The target is a DUF6855 domain-containing protein from Gammaproteobacteria.

Target sequence: MPIQTPTGTPFQYFINSEEAAIVIVTQNENRHDYQLSALVDLYQWLRNDCQGEWVYLGTKREQEEADPNTVEIWARSPNNPVNGFYGLTPGRRGQFATYIPSILEHMGVVEIEHNARNNRVRAIIR

Starting nanobody, numbered sequentially along the chain: QVQLVETGGGLVQTGGSLRLSCKASGRTFRYLVMGWFRQAPGKERDFVAKISLSGGTTTYADSVKGRFTISRDNASNMVYLLMNNLKPEDTAVYYCAAGYAIDDDIKIYLGDPYWGQGTQVTVSS

Folding the sequences together gives this model.
């Protein structure tokens, strides 16, 4: 399933239904695994809690502090539906905001800016 | 990681009623669109009914509209198919199915569906 990050870097993903995980494989063959529920939970949050307004992606590595009011901080927040990181691979549980919104964009349910930096995402509301 | 077990099949007379049950395992039931399919001998598996994550939206095959009702109980991880006014052409193995969906509008499924083993329904003349 080859797609691109918000800034245009190619990656592949597939869904491991048995493990309920999304597997991301980058060009350097690094692997990021996220809970499959991330796709449902992020879309619902963007649609219902954010009401279709733009939200900064704010991508950070696991070891970096995520900025307030971003997808990245939400994806590791103790107040999200999974009480913490959606990422499953120790040391690579961050960068959620690079990959998961891009999968939702590929599915046609969110809109992502494609600037050099400081990109935002919003749910498409019909 | 999702396991589905159907019960409630059996032999019933034309015009009768039957209620199928499907128990889903695991903690992910609230993320699942649930449905029923059926397969008659020598036929392909056909869609019967589906129900959204919240239970707010139901969809039926034309051949069962007005006779069958799908429902779900998220507290008990159960899905039901109430079948009224049964006809011989309803004879089939009925399968419970589940799929992750992005929201209640349920046009986008995530990954492969999960299937139960099936339960036989036989409607006699």
């Amino acid at each position: 399933m080859p797609i691109q990050t918000p800034t245009g870097t190619p990656f592949q993903y597939f869904i491991n239904s048995e493990e309920a995980a999304i597997v991301i494989v980058t060009q350097n063959e690094n692997r990021h695994d996220y809970q499959l529920s991330a796709l449902v939970d992020l879309y619902q949050w963007l649609r219902n809690d954010c009401q279709g307004e733009w939200v900064y992606l704010g991508t950070k590595r696991e070891q970096e502090e995520a900025d307030p009011n971003t997808v990245e901080i939400w994806a590791r927040s103790p107040n999200n539906p999974v009480n913490g990181f959606y990422g499953l691979t120790p040391g690579r549980r961050g960068q959620f905001a690079t990959y998961i919104p891009s999968i939702l964009e590929h599915m046609g349910v969110v809109e992502i800016e494609h600037n050099a930096r400081n990109n935002r995402v919003r749910a498409i509301i019909r | 990681q999702v396991q589905l077990v159907e019960t409630g099949g059996g032999l019933v007379q034309t015009g009768g009623s039957l209620r199928l049950s499907c128990k889903a395992s695991g903690r992910t039931f609230r993320y699942l669109v649930m449905g029923w399919f059926r397969q008659a001998p020598g036929k392909e598996r056909d869609f019967v009914a589906k129900i959204s994550l919240s239970g707010g939206t139901t969809t039926y095959a034309d051949s069962v509209k007005g006779r069958f009702t799908i429902s779900r109980d998220n507290a008990s991880n159960m899905v039901y198919l109430l079948m009224n006014n049964l006809k011989p052409e309803d004879t089939a193995v009925y399968y419970c199915a589940a799929g992750y969906a992005i929201d209640d509008d349920i046009k986008i499924y995530l990954g492969d569906p999960y299937w139960g083993q099936g339960t036989q329904v036989t409607v006699s003349s």

All structures and binding outcomes described here were predicted by computer, and none was measured.

The first step was Y100W, in CDR3 of the binder, where the tyrosine lay against L36 in a target helix. Following this change, predicted binding was greatly enhanced, and the variant became the reference, the best design so far and the basis for the next change. W100 kept the contact with target L36 and also reached S37. The larger indole ring probably covered more of the helix surface than the tyrosine could.

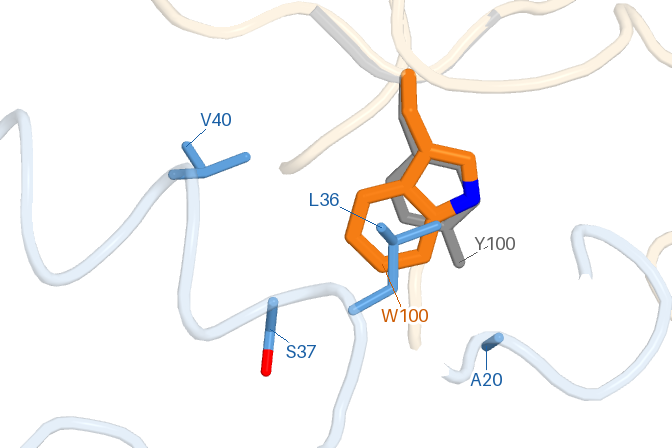
Y100W beside target A20, L36, S37 and V40, with the old side chain in gray, the new one in orange and target residues in blue. These views use one predicted model apiece and draw its polar contacts as dashes; only those that persist from model to model count as bonds in the text.

The next change, L53I, altered a CDR2 leucine that only grazed target Q44. The predicted affinity was essentially unaltered, and the reference kept its leucine. I53 made no lasting contact with the target. Moving the branch point of a side chain so peripheral to the interface presumably left little to gain or lose.

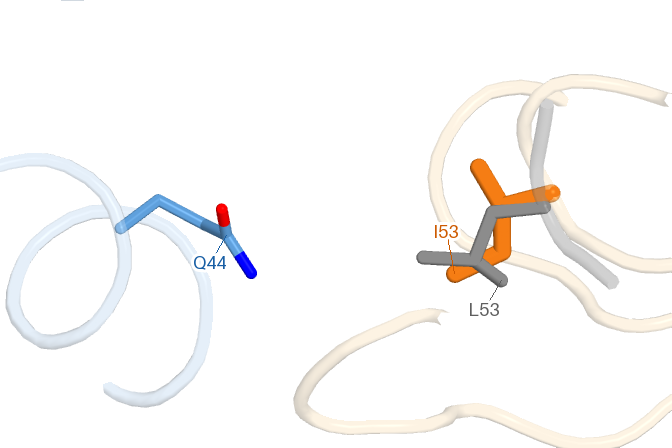
L53I, shown with target Q44.

Y31W/L110R/Y114F changed three binder residues at once. In CDR1, Y31 rested on target S37, V40 and D41 and hydrogen-bonded to D41. In CDR3, L110 lay against target L36, L39 and M107, while Y114 touched target S17 and hydrogen-bonded to its backbone. With these changes built in, the binder was predicted to be a far looser partner than the reference, and none was kept. The variant could not be placed reliably on the target, so its contacts were unknown. Arginine may have been ill suited to a hydrophobic patch, and both tyrosine replacements removed a hydroxyl group, but their effects could not be separated.

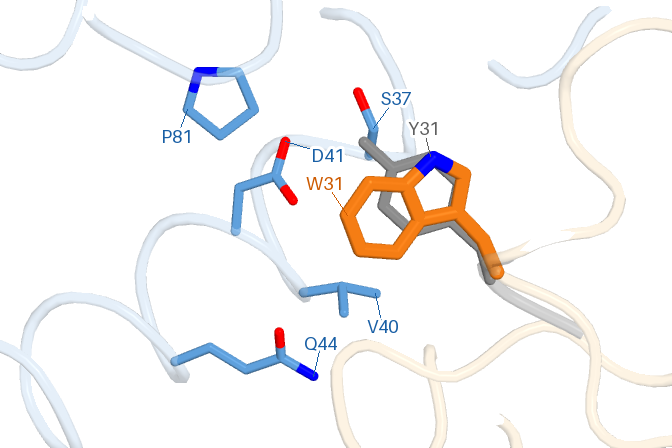
Y31W, with the variant overlaid on the earlier design's pose, near target S37, V40, D41, Q44 and P81.

The following step was R30K/I108L/Y114N. Binder R30, in CDR1, had brushed target P81, and I108, in CDR3, had made light contact with target M107 and V109. Y114 supplied the hydrogen bond to the backbone of target S17. The variant was computed to bind much more loosely than the reference and was set aside. No dependable structure of the complex emerged. Y114N disturbed the most substantial contact of the three, which made it a plausible cause, although it was never tried alone.

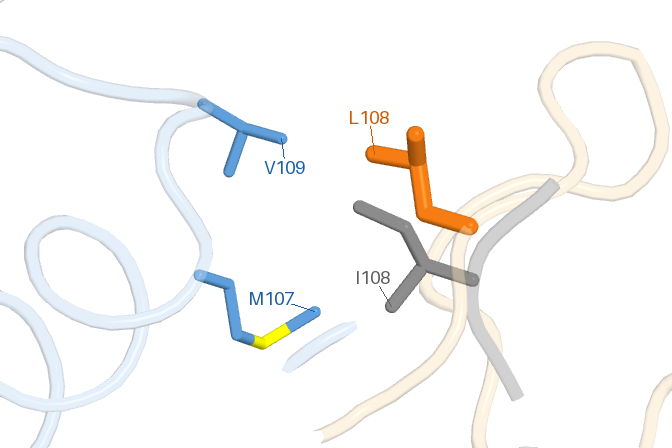
I108L, shown with target M107 and V109.

D103E added a methylene group to an acidic CDR3 residue that rested against target Y43. Predicted affinity for the target worsened, and D103 stayed. Yet E103 still lay on Y43, and it added a hydrogen bond to that residue and a salt bridge to target R47. These contacts did not explain the loss. One possibility was that holding the longer, more flexible side chain in place cost more than its polar interactions returned.

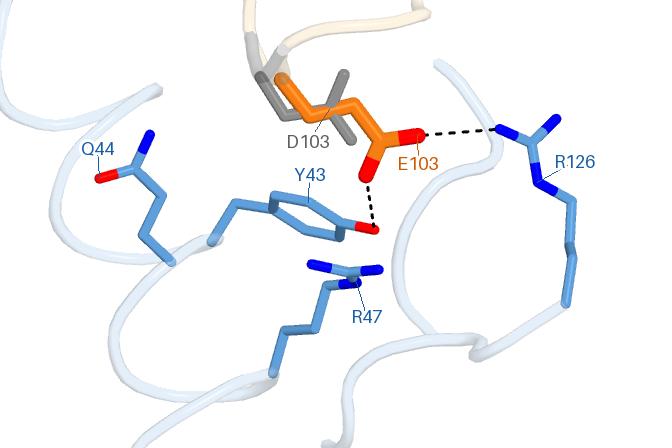
D103E, shown with target Y43, Q44, R47 and R126.

Y31T replaced only the CDR1 tyrosine that spanned target S37, V40 and D41 and hydrogen-bonded to D41. Following this change, modelled binding was sharply reduced, and the reference stood. The variant had no trustworthy placement on the target. Threonine retained a hydroxyl group, but its short side chain probably could not both cover V40 and reach D41.

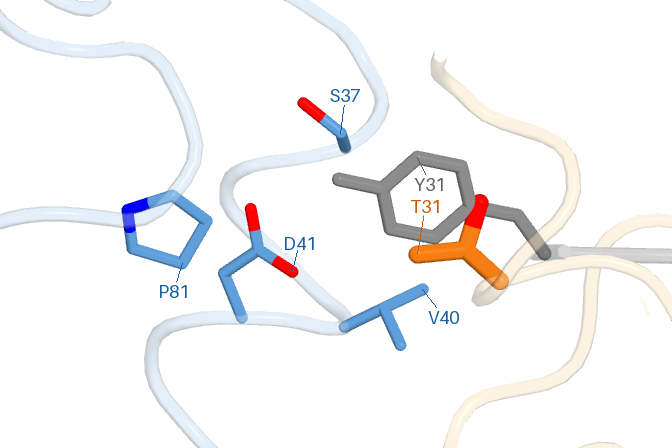
Y31T, shown with target S37, V40, D41 and P81.

Y31G removed altogether the side chain that lay along target S37, V40 and D41. The predicted affinity was severely compromised, and the change was dropped. G31 made only a glancing contact with V40. Elsewhere, binder Q1 settled against target E18, binder R27 met target Q35, and binder R30 formed a salt bridge with target D41. These gains apparently could not replace the tyrosine's packing on the helix, and glycine may also have made the loop more mobile.

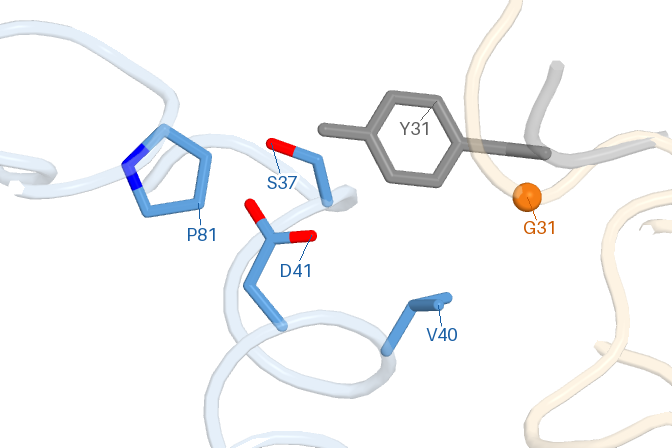
Y31G, shown with target S37, V40, D41 and P81.

Y31S/G111W/D112S combined another replacement of that tyrosine with two changes in CDR3. Binder G111 had been just within reach of target I15 and S17, and D112 had made a backbone hydrogen bond to S17. Carrying this set, the binder was expected to be a much looser partner, so the reference was retained. No binding arrangement could be assigned with confidence. Serine probably shared the short reach of threonine, and tryptophan may have been too bulky for a glycine site, but no single change could be blamed.

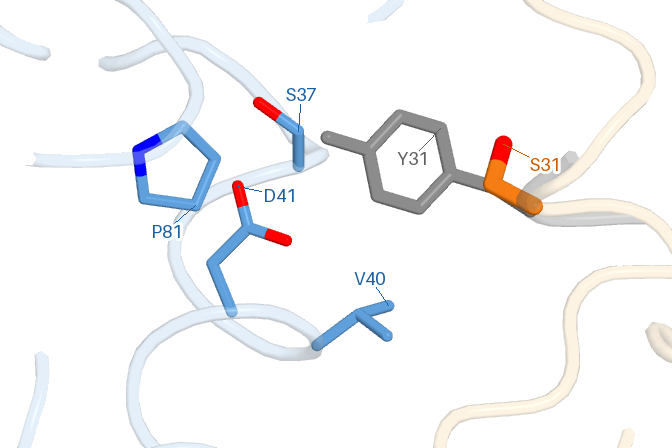
Y31S, with the variant overlaid on the earlier design's pose, near target S37, V40, D41 and P81.

I102F put an aromatic ring in place of a CDR3 isoleucine that nestled against the helical target residues L39 and Y43. The variant was predicted to bind far more loosely than the reference and was discarded. Its position on the target was too uncertain to reveal any contacts. Since phenylalanine is also hydrophobic, shape was the likelier problem: a broad, rigid ring may not have fitted where a branched aliphatic chain did.

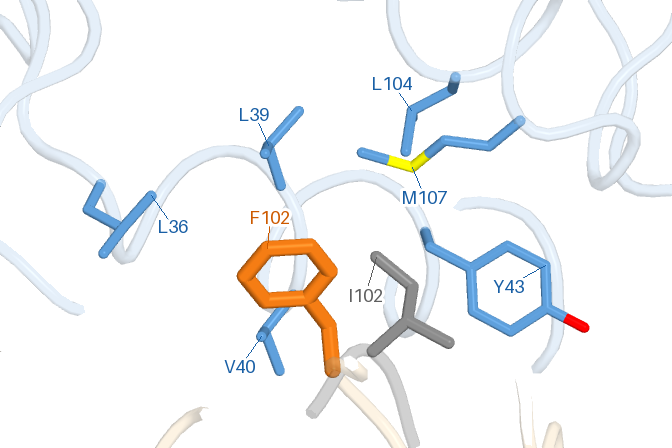
I102F, shown with target L36, L39, V40, Y43, L104 and M107.

Y31D introduced a negative charge where the binder's tyrosine touched target S37 and V40 and hydrogen-bonded to D41. Computed affinity worsened greatly, and the tyrosine remained. Again no reliable complex was obtained. Aspartate was probably too short to cover V40, and its carboxylate may have been repelled by that of D41.

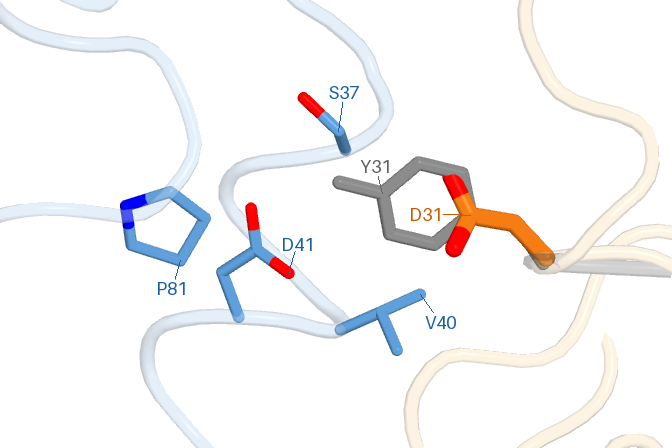
Y31D, with the variant overlaid on the earlier design's pose, near target S37, V40, D41 and P81.

Y114V placed a small, branched residue in CDR3, where the tyrosine had leaned on target S17 and hydrogen-bonded to its backbone. Following this change, predicted binding was enhanced, and Y100W/Y114V became the reference. V114 gave up the hydrogen bond but lay against both S17 and E18 in the target loop. Binder W100 now touched S17 and bonded to its backbone, while the main-chain hydrogen bond with target E18 passed from binder Q1 to V2. The smaller side chain seemed to let its neighbours settle more favorably around this loop, with W100 taking over the tyrosine's polar role.

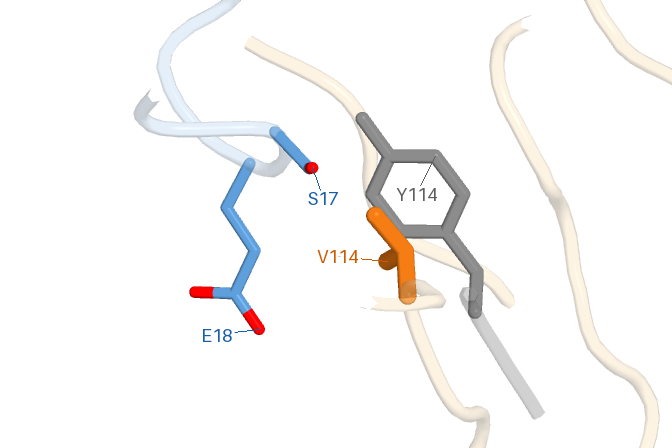
Y114V, shown with target S17 and E18.

Y31R brought a long, positively charged side chain to the CDR1 site where tyrosine still covered target S37, V40 and D41 and hydrogen-bonded to D41. The predicted affinity was heavily compromised relative to the new reference, and the variant was not adopted. R31 touched S37 and formed a salt bridge with D41, but it no longer rested on V40. Complementary charge alone apparently did not make up for the lost hydrophobic contact.

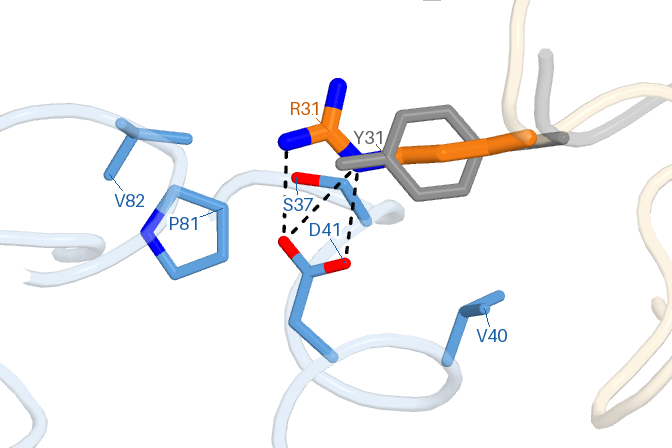
Y31R, shown with target S37, V40, D41, P81 and V82.

Y31R/L53Q/G99V repeated that replacement of the helix-facing tyrosine, together with changes at L53 in CDR2 and G99 in CDR3, neither of which was in steady contact with the target. With all three built in, the binder was predicted to be a tighter partner, and it became the reference. This time R31 lay against both S37 and V40 of the target, hydrogen-bonded to S37 and made the salt bridge with D41. The gain came even though binder I106 lost its contact with target V109, and binder L110 lost both its contact with target L36 and its backbone hydrogen bond to S17.

Neither Q53 nor V99 engaged the target consistently, yet comparison with Y31R alone showed that one or both mattered. They may have reshaped or steadied the binder's loops so that the aliphatic part of the arginine could lie across V40. Their separate contributions remained unknown.

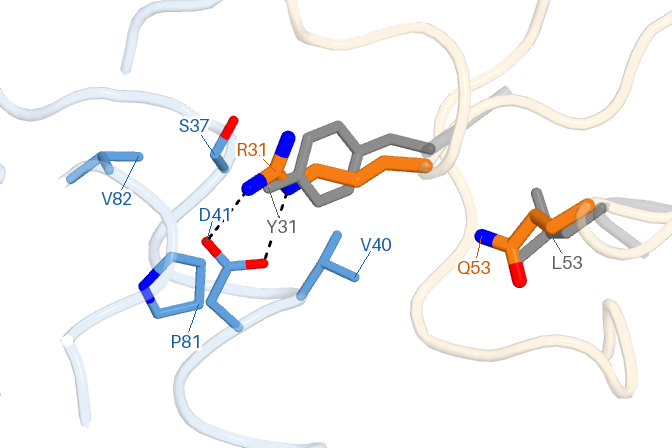
Y31R and L53Q, shown with target S37, V40, D41, P81 and V82.

R31Y/I102V/I108E restored tyrosine in place of the arginine that engaged target S37, V40 and D41, and altered two CDR3 isoleucines. Binder I102 had been seated against target L39, Y43 and L104, whereas I108 only skimmed target M107 and V109. The variant was computed to bind more loosely than the reference and was not carried forward. Y31 recovered its earlier contacts, including the hydrogen bond to D41. V102 touched Y43 and M107 but no longer L39 or L104, and E108 had no persistent target contact. The shorter reach of valine or a charge beside a hydrophobic patch could have contributed, so this step did not establish whether tyrosine or arginine better suited position 31.

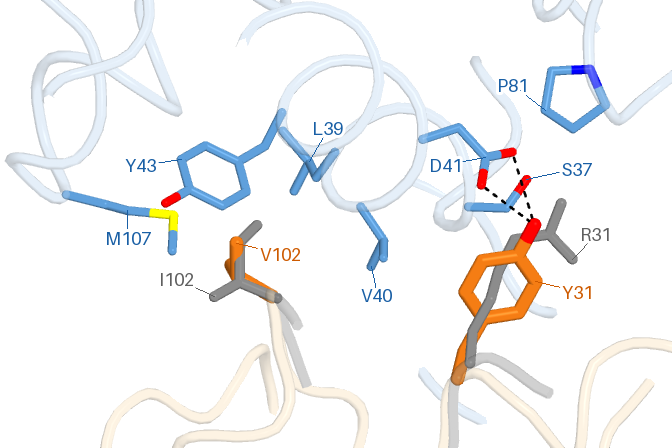
R31Y and I102V, shown with target S37, L39, V40, D41, Y43, P81 and M107.

I102L altered the branching of the CDR3 side chain that sat against target L39, Y43 and L104. Predicted affinity was roughly maintained, and the reference kept I102. L102 preserved those contacts, reached target V109 and made a backbone hydrogen bond to target Q44, though the additions brought no clear benefit. The site appeared to accept either aliphatic residue of this size.

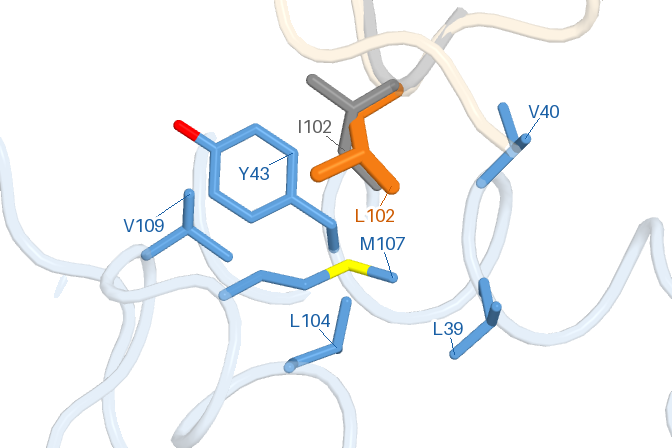
I102L, shown with target L39, V40, Y43, L104, M107 and V109.

The best design overall was therefore Y31R/L53Q/G99V/Y100W/Y114V. It was predicted to bind far better than the starting nanobody, and its interface was modelled with confidence.

Final sequence: QVQLVETGGGLVQTGGSLRLSCKASGRTFRRLVMGWFRQAPGKERDFVAKISQSGGTTTYADSVKGRFTISRDNASNMVYLLMNNLKPEDTAVYYCAAVWAIDDDIKIYLGDPVWGQGTQVTVSS

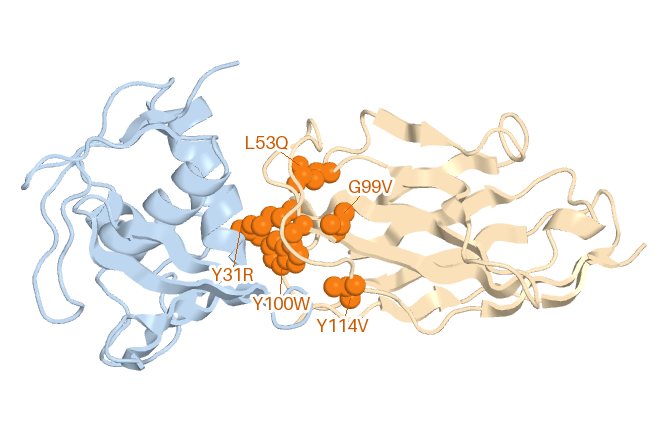
The whole final complex, with the target in pale blue, the binder in pale orange and the side chains that differ from the start as orange spheres.

Taken together, the predictions favored a binder that covered the target's helical face from L36 to R47 while holding the loop from S17 to E19. Tryptophan at binder position 100 linked the two regions, touching target S17, A20, L36 and S37 and hydrogen-bonding to the S17 backbone. Alongside it, a compact valine at 114 was preferred to tyrosine. Hydrogen bonds from binder Q1 to target E19, V2 to E18 and D112 to S17 completed the hold on the loop.

On the helical surface, the predictions favored isoleucine or leucine at binder position 102, against target L39, Y43 and L104, with binder L110 retained against target L39 and M107. Aspartate was preferred to glutamate at 103, where it lay on target Y43 and paired with R47 in the final design. Position 31 appeared to need a side chain long enough to cover target V40, with a polar end for D41. Tyrosine met both needs, whereas arginine did so only in the company of L53Q/G99V.

The predictions argued against small or acidic residues at 31, against arginine there without its accompanying changes, and against phenylalanine at 102. New charges beside the target's hydrophobic residues, as in L110R and I108E, were also suspect, although these were tried only in combination with other changes.